Student: The target is the large ribosomal subunit protein bL21 from Beijerinckia indica subsp. indica.

Target sequence: MFAVIKTGGKQYSVAADDIITVMTLQGEPGDAVTFDSVLMLAGEGEPKIGAPFIAGATVSGEIVEQTRGPKVISFKKRRRQNSKRKRGHRQDLTLVKITGINA

Starting nanobody sequence: QVQLVESGGGLVQPGGSLRLSCVDSRSIDDVILANWYRQAPGKERELVAALLPSGRTLYADSVKGRFTISRDNAKNTVYLQMRDLKPEDTAVYYCNLWYYSEPDRGPWGQGTQVTVSS

The two are predicted to dock like this:
Amino acid sequence: MFAVIKTGGKQYSVAADDIITVMTLQGEPGDAVTFDSVLMLAGEGEPKIGAPFIAGATVSGEIVEQTRGPKVISFKKRRRQNSKRKRGHRQDLTLVKITGINA
Amino acid sequence: QVQLVESGGGLVQPGGSLRLSCVDSRSIDDVILANWYRQAPGKERELVAALLPSGRTLYADSVKGRFTISRDNAKNTVYLQMRDLKPEDTAVYYCNLWYYSEPDRGPWGQGTQVTVSS
């Protein structure tokens, strides 16, 4: 059984026990997360394809690690901010283990 | 403008083989789900095969063991290899590609006709 989910503006094809790297999520390693933007479910029987999402479908995961991607250098992209700046323009990423696909 | 073109359909006898091709003008490197659908006259469109980047596949029960979906990123092409064709496989076949960063389900082509006639 596998699913296609959308999170952080990106689409991922996943099955149970997969580890995916997504745009940062709130939480600590060990915390449960739920993805509710499910575009497709496939496995036993007829596949389901959302329009655009499948109502009531979710994908469960567990945070494995909060991490950072490669440093992104921007020579012109600096803008005035009222909040604390992200350190070094590195993308904060979250590793998530897929624990279940819930139709 | 159509960006995706299916080809390779035709008339074949039962037991025959065909290979369908699906070419997109864009790179398919970021495709997260490649799909083949078919629609027979008077019937609803059905998903025939799907391919994920991991290599995982899905086939409709009616074609399992006879059809193989594959992709060649260097040629920007997705294939559907059809073997042991049956009259029930007669339909227009459509390719549909889902991209990692796109909000849409991707483009639809005009389809390619497959006719299996004894």
């Amino acid at each position: 059984m596998f699913a296609v989910i959308k999170t952080g503006g990106k689409q991922y094809s996943v099955a149970a026990d997969d580890i995916i790297t997504v745009m940062t999520l709130q939480g600590e390693p060990g915390d449960a997360v739920t993805f509710d933007s499910v575009l497709m479910l496939a496995g036993e029987g007829e596949p389901k394809i959302g329009a655009p999402f499948i109502a009531g479908a979710t994908v469960s995961g567990e945070i494995v690690e909060q991490t950072r991607g490669p440093k992104v250098i921007s020579f012109k992209k600096r803008r005035r901010q009222n909040s604390k700046r992200k350190r070094g323009h590195r993308q904060d990423l979250t590793l998530v283990k897929i624990t279940g696909i819930n139709a | 403008q159509v960006q995706l073109v299916e080809s390779g359909g035709g008339l074949v006898q039962p037991g025959g083989s065909l290979r369908l091709s699906c070419v997109d003008s864009r790179s398919i490197d970021d495709v997260i789900l490649a799909n083949w659908y078919r629609q027979a006259p008077g019937k609803e469109r059905e998903l025939v095969a799907a391919l994920l980047p991991s290599g995982r596949t899905l086939y409709a029960d009616s074609v399992k063991g006879r059809f193989t979906i594959s992709r060649d990123n260097a040629k920007n092409t997705v294939y559907l290899q059809m073997r042991d064709l049956k009259p029930e496989d007669t339909a227009v076949y459509y390719c549909n590609l889902w991209y990692y960063s796109e909000p849409d389900r991707g483009p639809w082509g005009q389809g390619t006709q497959v006719t299996v006639s004894s």

Tutor: Every structure and outcome here is a computational prediction, and none comes from an experiment.

Student: Numbering each chain sequentially, the first design changes the nanobody with I32V in CDR1 and W98Y in CDR3. I32 rests on target V4 and Q11, and W98 on target V4 and M40. What happens?

Tutor: Predicted binding is unchanged, so the starting nanobody remains the reference, our best so far. The binder shifts, bringing V32 to target T21 and L93 and Y98 to target I20. New contacts seem to make up for those lost.

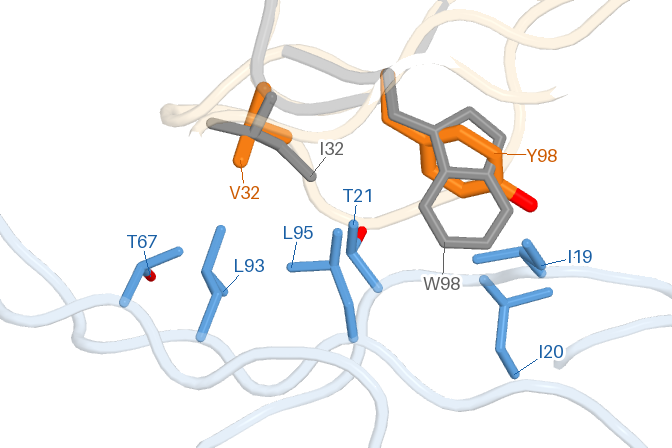
I32V and W98Y near target I20, T21 and L93, with old side chains gray, new ones orange and target residues blue. These views use one predicted model apiece and draw its polar contacts as dashes; some don't hold up in repeat predictions, and the text doesn't count them.

Student: What about L33V, W98E and R105N? L33 and W98 share target M40, while R105 hydrogen-bonds to the backbone of target G50 and P52.

Tutor: Again, predicted binding holds level. In a shifted pose, V33 meets target I19 and L95, E98 hydrogen-bonds to target T21, and N105 to the target S13 backbone. The polar side chains find partners, but with no net gain.

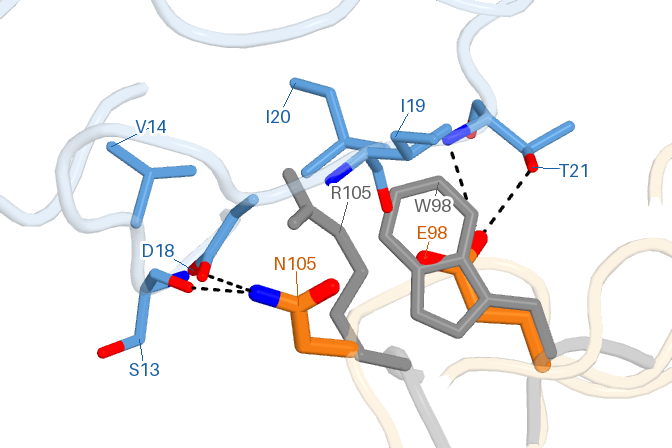
R105N and W98E with target S13, I20 and T21.

Student: Suppose W98Y, at target V4 and M40, comes with G106A, where the glycine has no lasting contact.

Tutor: This is expected to bind about as well as the reference. The binder moves, Y98 lies against target I20 and T21, and A106 stays clear. Every replacement of W98 so far accompanies a shift, so its large ring may hold the original placement.

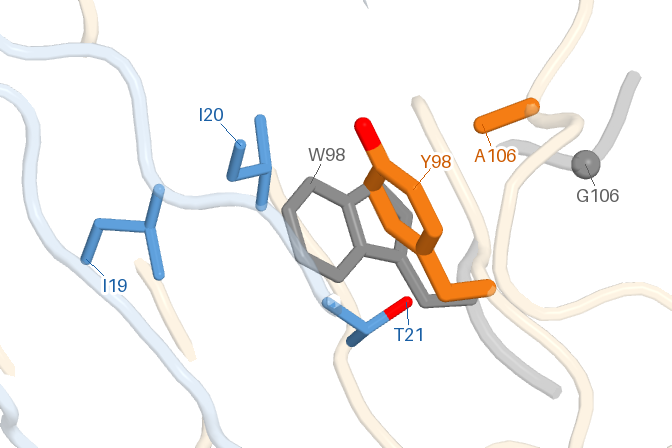
W98Y and G106A with target I19, I20 and T21.

Student: Next are L33F, L52T and D104N. L33 touches target M40, L52 in CDR2 covers target F2 and S13, and D104 grazes target Q11.

Tutor: Predicted binding is reduced, and no reliable pose emerges. Phenylalanine may crowd target M40, or threonine may cover target F2 poorly, but the changes cannot be separated.

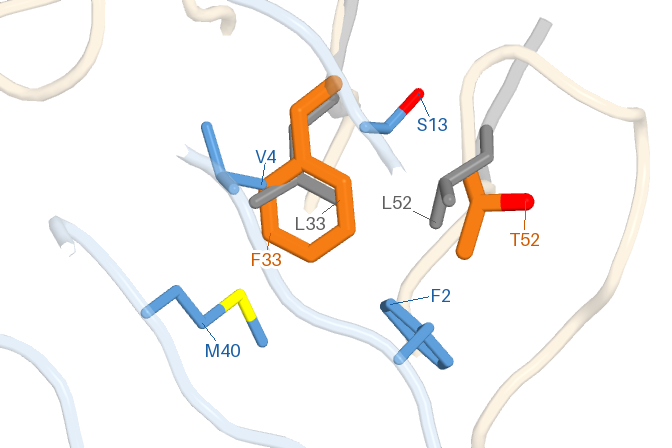
L33F and L52T with target F2, V4, S13 and M40.

Student: And L33Q with Y100F? L33 sits on target M40. Y100 lies along target K10 and Y12 and forms a backbone-to-backbone hydrogen bond with target Q11.

Tutor: The design is expected to be a weaker binder, and its placement is uncertain. A polar amide on a greasy patch could be responsible, as could losing the tyrosine hydroxyl.

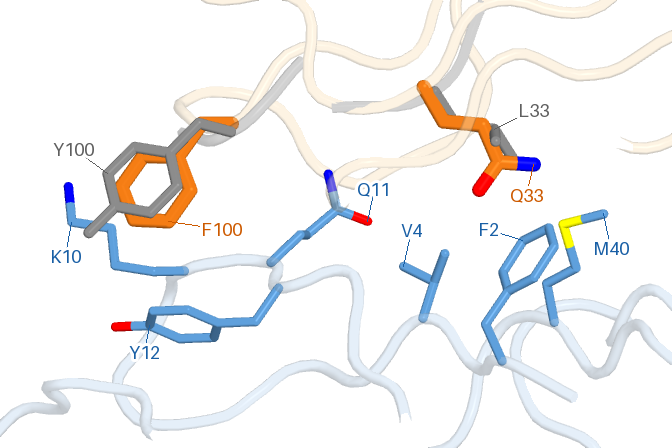
Y100F and L33Q with target K10, Q11, Y12 and M40.

Student: Now take Y99T, Y100F and P103A. Both tyrosines bond to target Q11 through their backbones, and P103 brushes target K6.

Tutor: Predicted binding is essentially the same. The pose shifts: T99 loses steady contact, A103 touches only lightly, and F100 reaches target G69, P70, Q91 and L93. The ring apparently compensates on another surface.

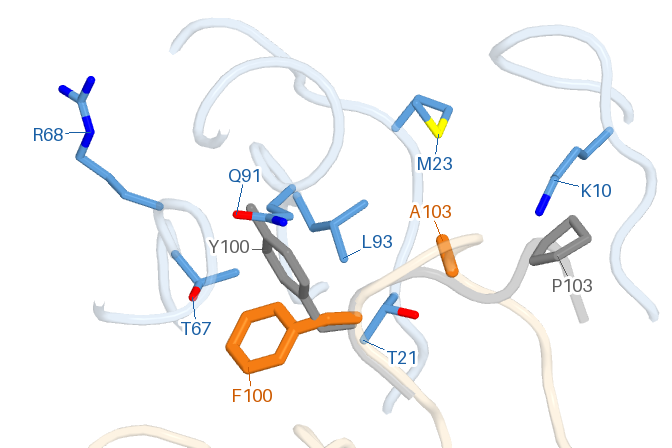
Y100F and P103A with target K10, Q91 and L93.

Student: What of I32V, L58S and G106A? I32 contacts target V4 and Q11, L58 contacts target F2, and G106 has no steady partner.

Tutor: Predicted binding is improved, and this becomes the reference with all three changes. The binder resettles, with S58 on target P47, V32 touching lightly and A106 still free. Binder L33, L47 and R56 gain target V4, I49 and F2, respectively. Smaller side chains may allow a closer fit, though no single change earns the credit.

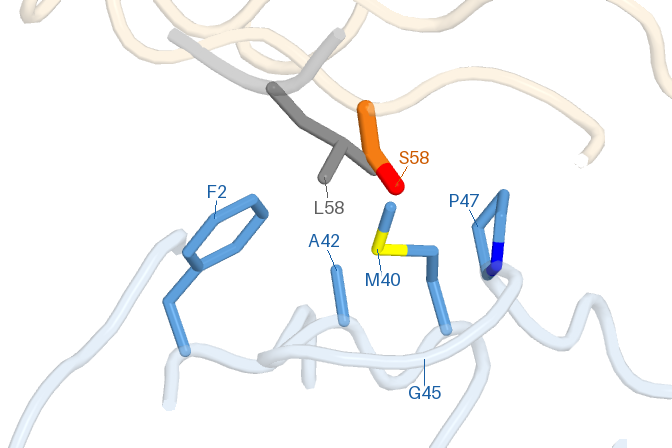
L58S with target F2, A42 and P47.

Student: Then come L33F, Y59G and Y100L. L33 now covers target V4 and M40, Y59 skims target E46 and P47, and Y100 still lines target K10 to Y12.

Tutor: Predicted binding is greatly reduced, with no dependable pose. Removing two aromatic rings while adding bulk at binder position 33 could disturb several parts of the fit.

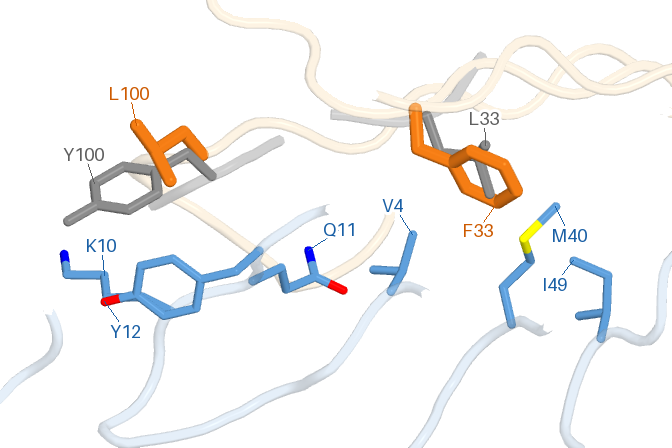
Y100L and L33F with target V4, K10, Y12 and M40.

Student: How about R56L and R105T? R56 leans on target F2, and R105 now only brushes target L39.

Tutor: Predicted binding is unchanged, so we keep the reference. L56 retains target F2, and T105 has no lasting contact. Position 56 probably contributes through its carbon chain more than its charge.

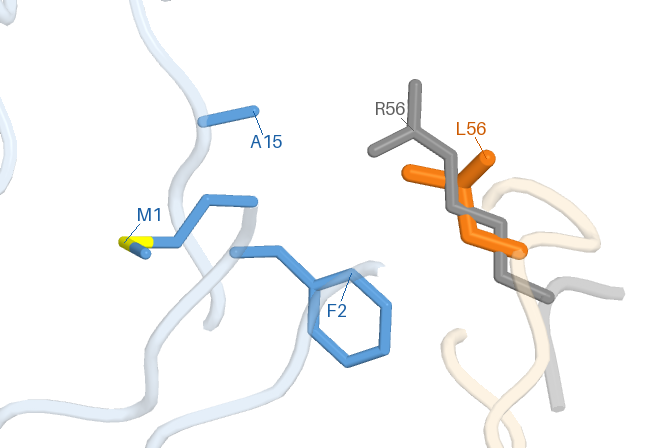
R56L with target M1, F2 and A15.

Student: Consider W98R with Y100F. W98 spans target V4, L39, M40 and I49, and Y100 lies on target K10 and Y12.

Tutor: A much weaker binder is expected, and it cannot be placed reliably. Putting a charge on that hydrophobic patch is a plausible cause, although Y100F may contribute.

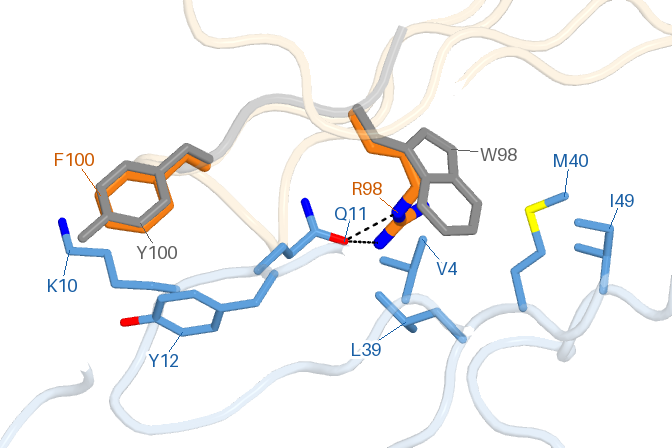
Y100F and W98R with target V4, K10, Y12, L39, M40 and I49.

Student: What do L33I and Y99S do? L33 touches target V4 and M40, and the Y99 backbone bonds to target Q11.

Tutor: Predicted binding falls sharply, leaving no trustworthy pose. Serine could make the same backbone bond, and isoleucine stays hydrophobic, so the contacts don't explain this well.

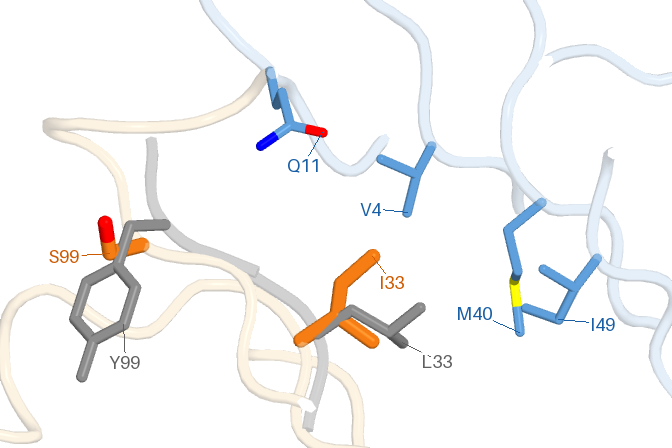
L33I and Y99S with target V4, Q11 and M40.

Student: Another design has S58L, Y100F and R105N. S58 meets target P47, Y100 lines target K10 to Y12, and R105 grazes target L39.

Tutor: Predicted binding is reduced. The binder docks differently, with F100 on target T67 to P70 and L93, L58 just reaching target I19, and N105 free. The new surface seems a poorer substitute for the reference's site.

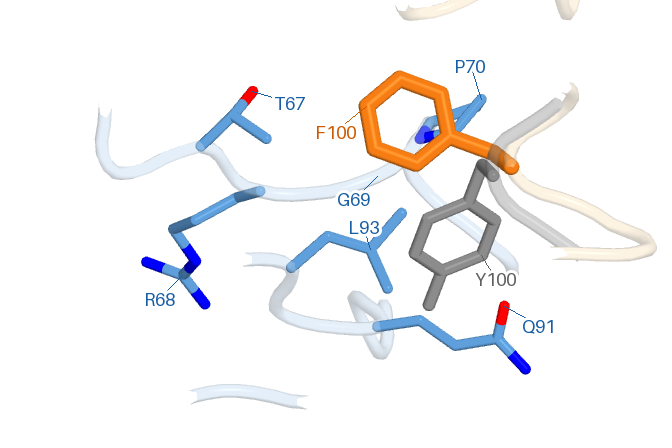
Y100F with target T67, R68, G69, P70 and L93.

Student: And L33M, S58T and S101G? L33 rests on target V4 and M40, S58 on target P47, and S101 lightly on target G9 and K10.

Tutor: This is expected to be a far weaker binder, with no settled placement. Larger side chains might crowd the interface and glycine might loosen CDR3, but those are guesses.

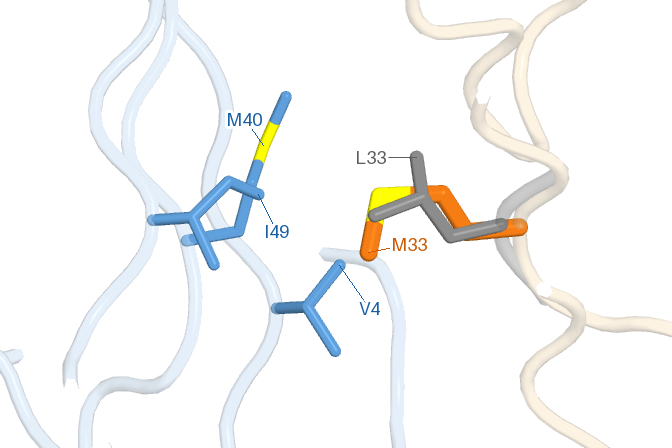
L33M with target V4, M40 and I49.

Student: Next, V32I, Y100M and S101T. V32 skims target V4, Q11 and S13, Y100 lies on target K10 and Y12, and S101 skims target G9 and K10.

Tutor: Predicted binding is reduced. I32 meets target Q11, but M100 loses the backbone bond and hardly touches, and T101 has no steady contact. Binder W98 also loses target V4 and M40, and binder L52 loses target S13. Loosening CDR3 may unseat its neighbors.

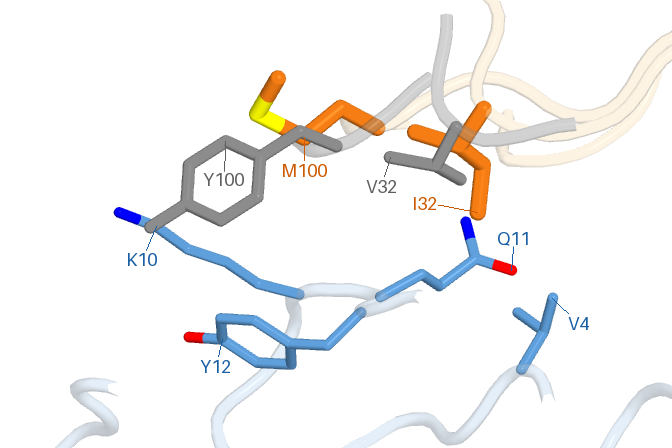
Y100M and V32I with target V4, K10, Q11 and Y12.

Student: What about N35F, Y59N and S101I? The old residues make only slight contact, with target I49, E46 and P47, and G9 and K10, respectively.

Tutor: Predicted binding drops steeply, and no convincing pose remains. Such light contacts don't explain it, though the bulkier residues may lack room.

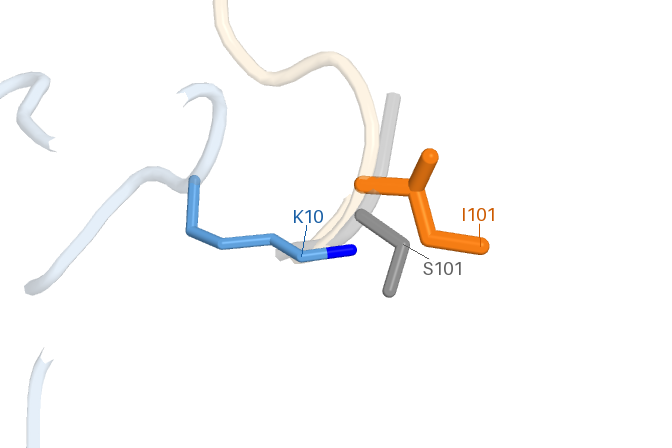
S101I with target K10.

Student: Take A34M, L52I and T57R. A34 has no steady contact, L52 covers target F2 and S13, and T57 grazes target F2.

Tutor: This is expected to be a much stronger binder, and all three carry into the new reference. Their own contacts stay the same. However, the binder's V32 backbone now hydrogen-bonds to target S13, binder R56 gains target A15, and binder S58 gains target F2. The benefit may come indirectly, through better seating of CDR1 and CDR2.

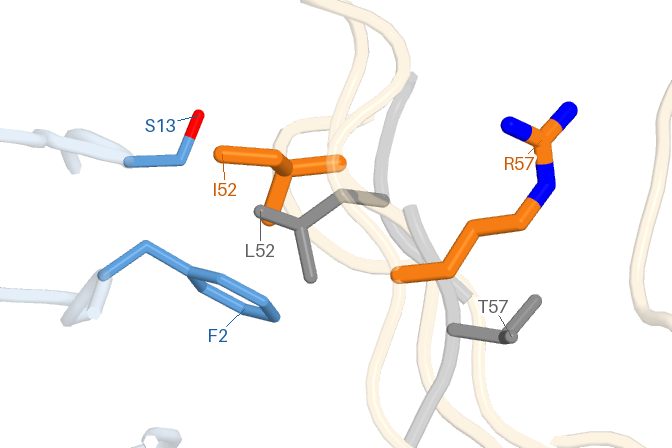
L52I and T57R with target F2 and S13.

Student: How do W98Y and Y100P fare? W98 spans target V4, L39, M40 and I49, and Y100 lines target K10 to Y12.

Tutor: Predicted binding is greatly reduced. Y98 only brushes target Q11 and I49, while P100 keeps the backbone bond but loses target K10 and Y12. A new salt bridge from binder R56 to target D18 does not compensate, suggesting that aromatic coverage matters here.

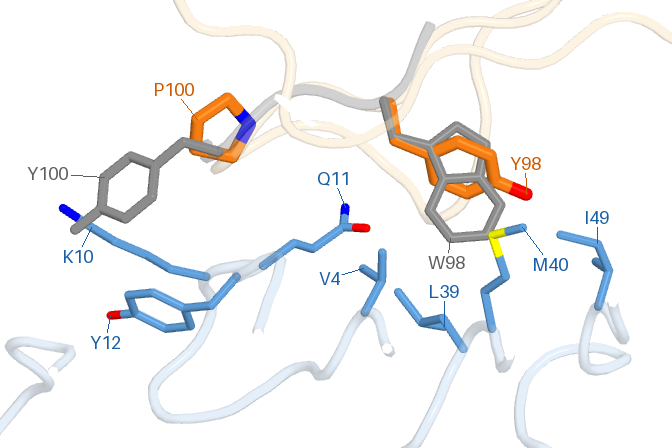
W98Y and Y100P with target V4, K10, Y12, M40 and I49.

Student: And L33V with Y99M? L33 contacts target V4 and M40, and the Y99 backbone bonds to target Q11.

Tutor: Predicted binding is improved, making this the reference. V33 keeps target M40 and M99 keeps the backbone bond. Binder V32 gains packing against target Y12 and S13, and binder Y37 against target I49. The shorter valine may let CDR1 settle closer, though Y99M could share the credit.

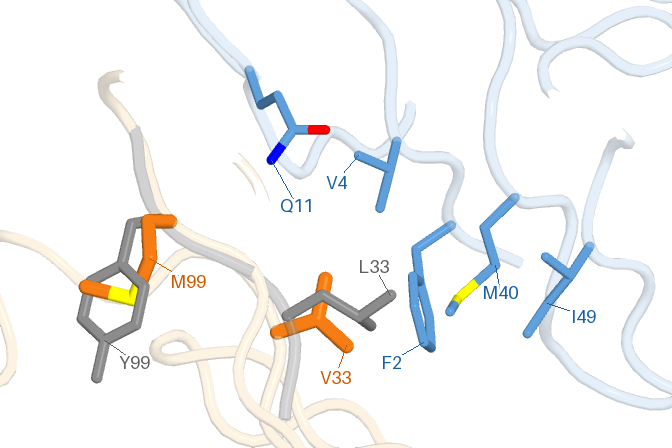
L33V and Y99M with target V4, Q11, M40 and I49.

Student: Which design is best overall?

Tutor: That last one, carrying I32V, L33V, A34M, L52I, T57R, L58S, Y99M and G106A. It is expected to be a far stronger binder than the start, and its interface is modelled with confidence.

Final sequence: QVQLVESGGGLVQPGGSLRLSCVDSRSIDDVVVMNWYRQAPGKERELVAALIPSGRRSYADSVKGRFTISRDNAKNTVYLQMRDLKPEDTAVYYCNLWMYSEPDRAPWGQGTQVTVSS

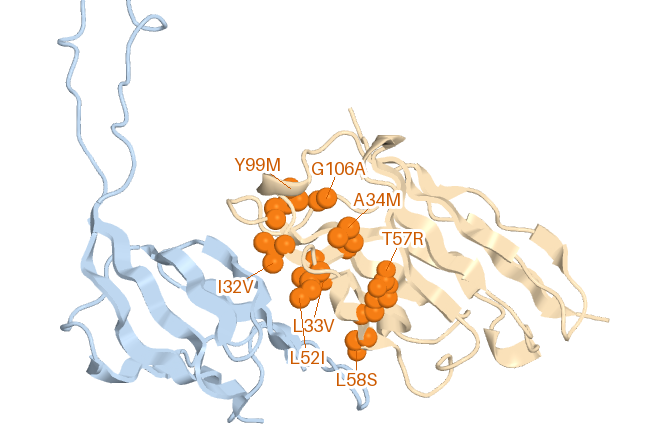
The final complex, with the target pale blue, the binder pale orange and side chains that differ from the start as orange spheres.

Student: So what does this target want from a binder?

Tutor: The predictions favor hydrophobic cover for target V4, L39, M40 and I49, supplied by a large aromatic at binder 98 and supported by compact valines at 32 and 33. Along the target's K10 to S13 strand, they favor backbone hydrogen bonds from binder 32, 99 and 100, with tyrosine at 100 lying on target K10 and Y12.

Target F2 suits an aliphatic residue at binder 52, a carbon chain at 56 and a small serine at 58. Framework Y37 and L47 cover target I49. Polar contacts complete the interface, including binder S101 with target K10 and a salt bridge from binder D104 to target K6.

The predictions argue against replacing W98 or Y100 in this pose, putting bulky or polar residues at binder 33, or altering S101. Those changes always came with others, so each warning is an inference.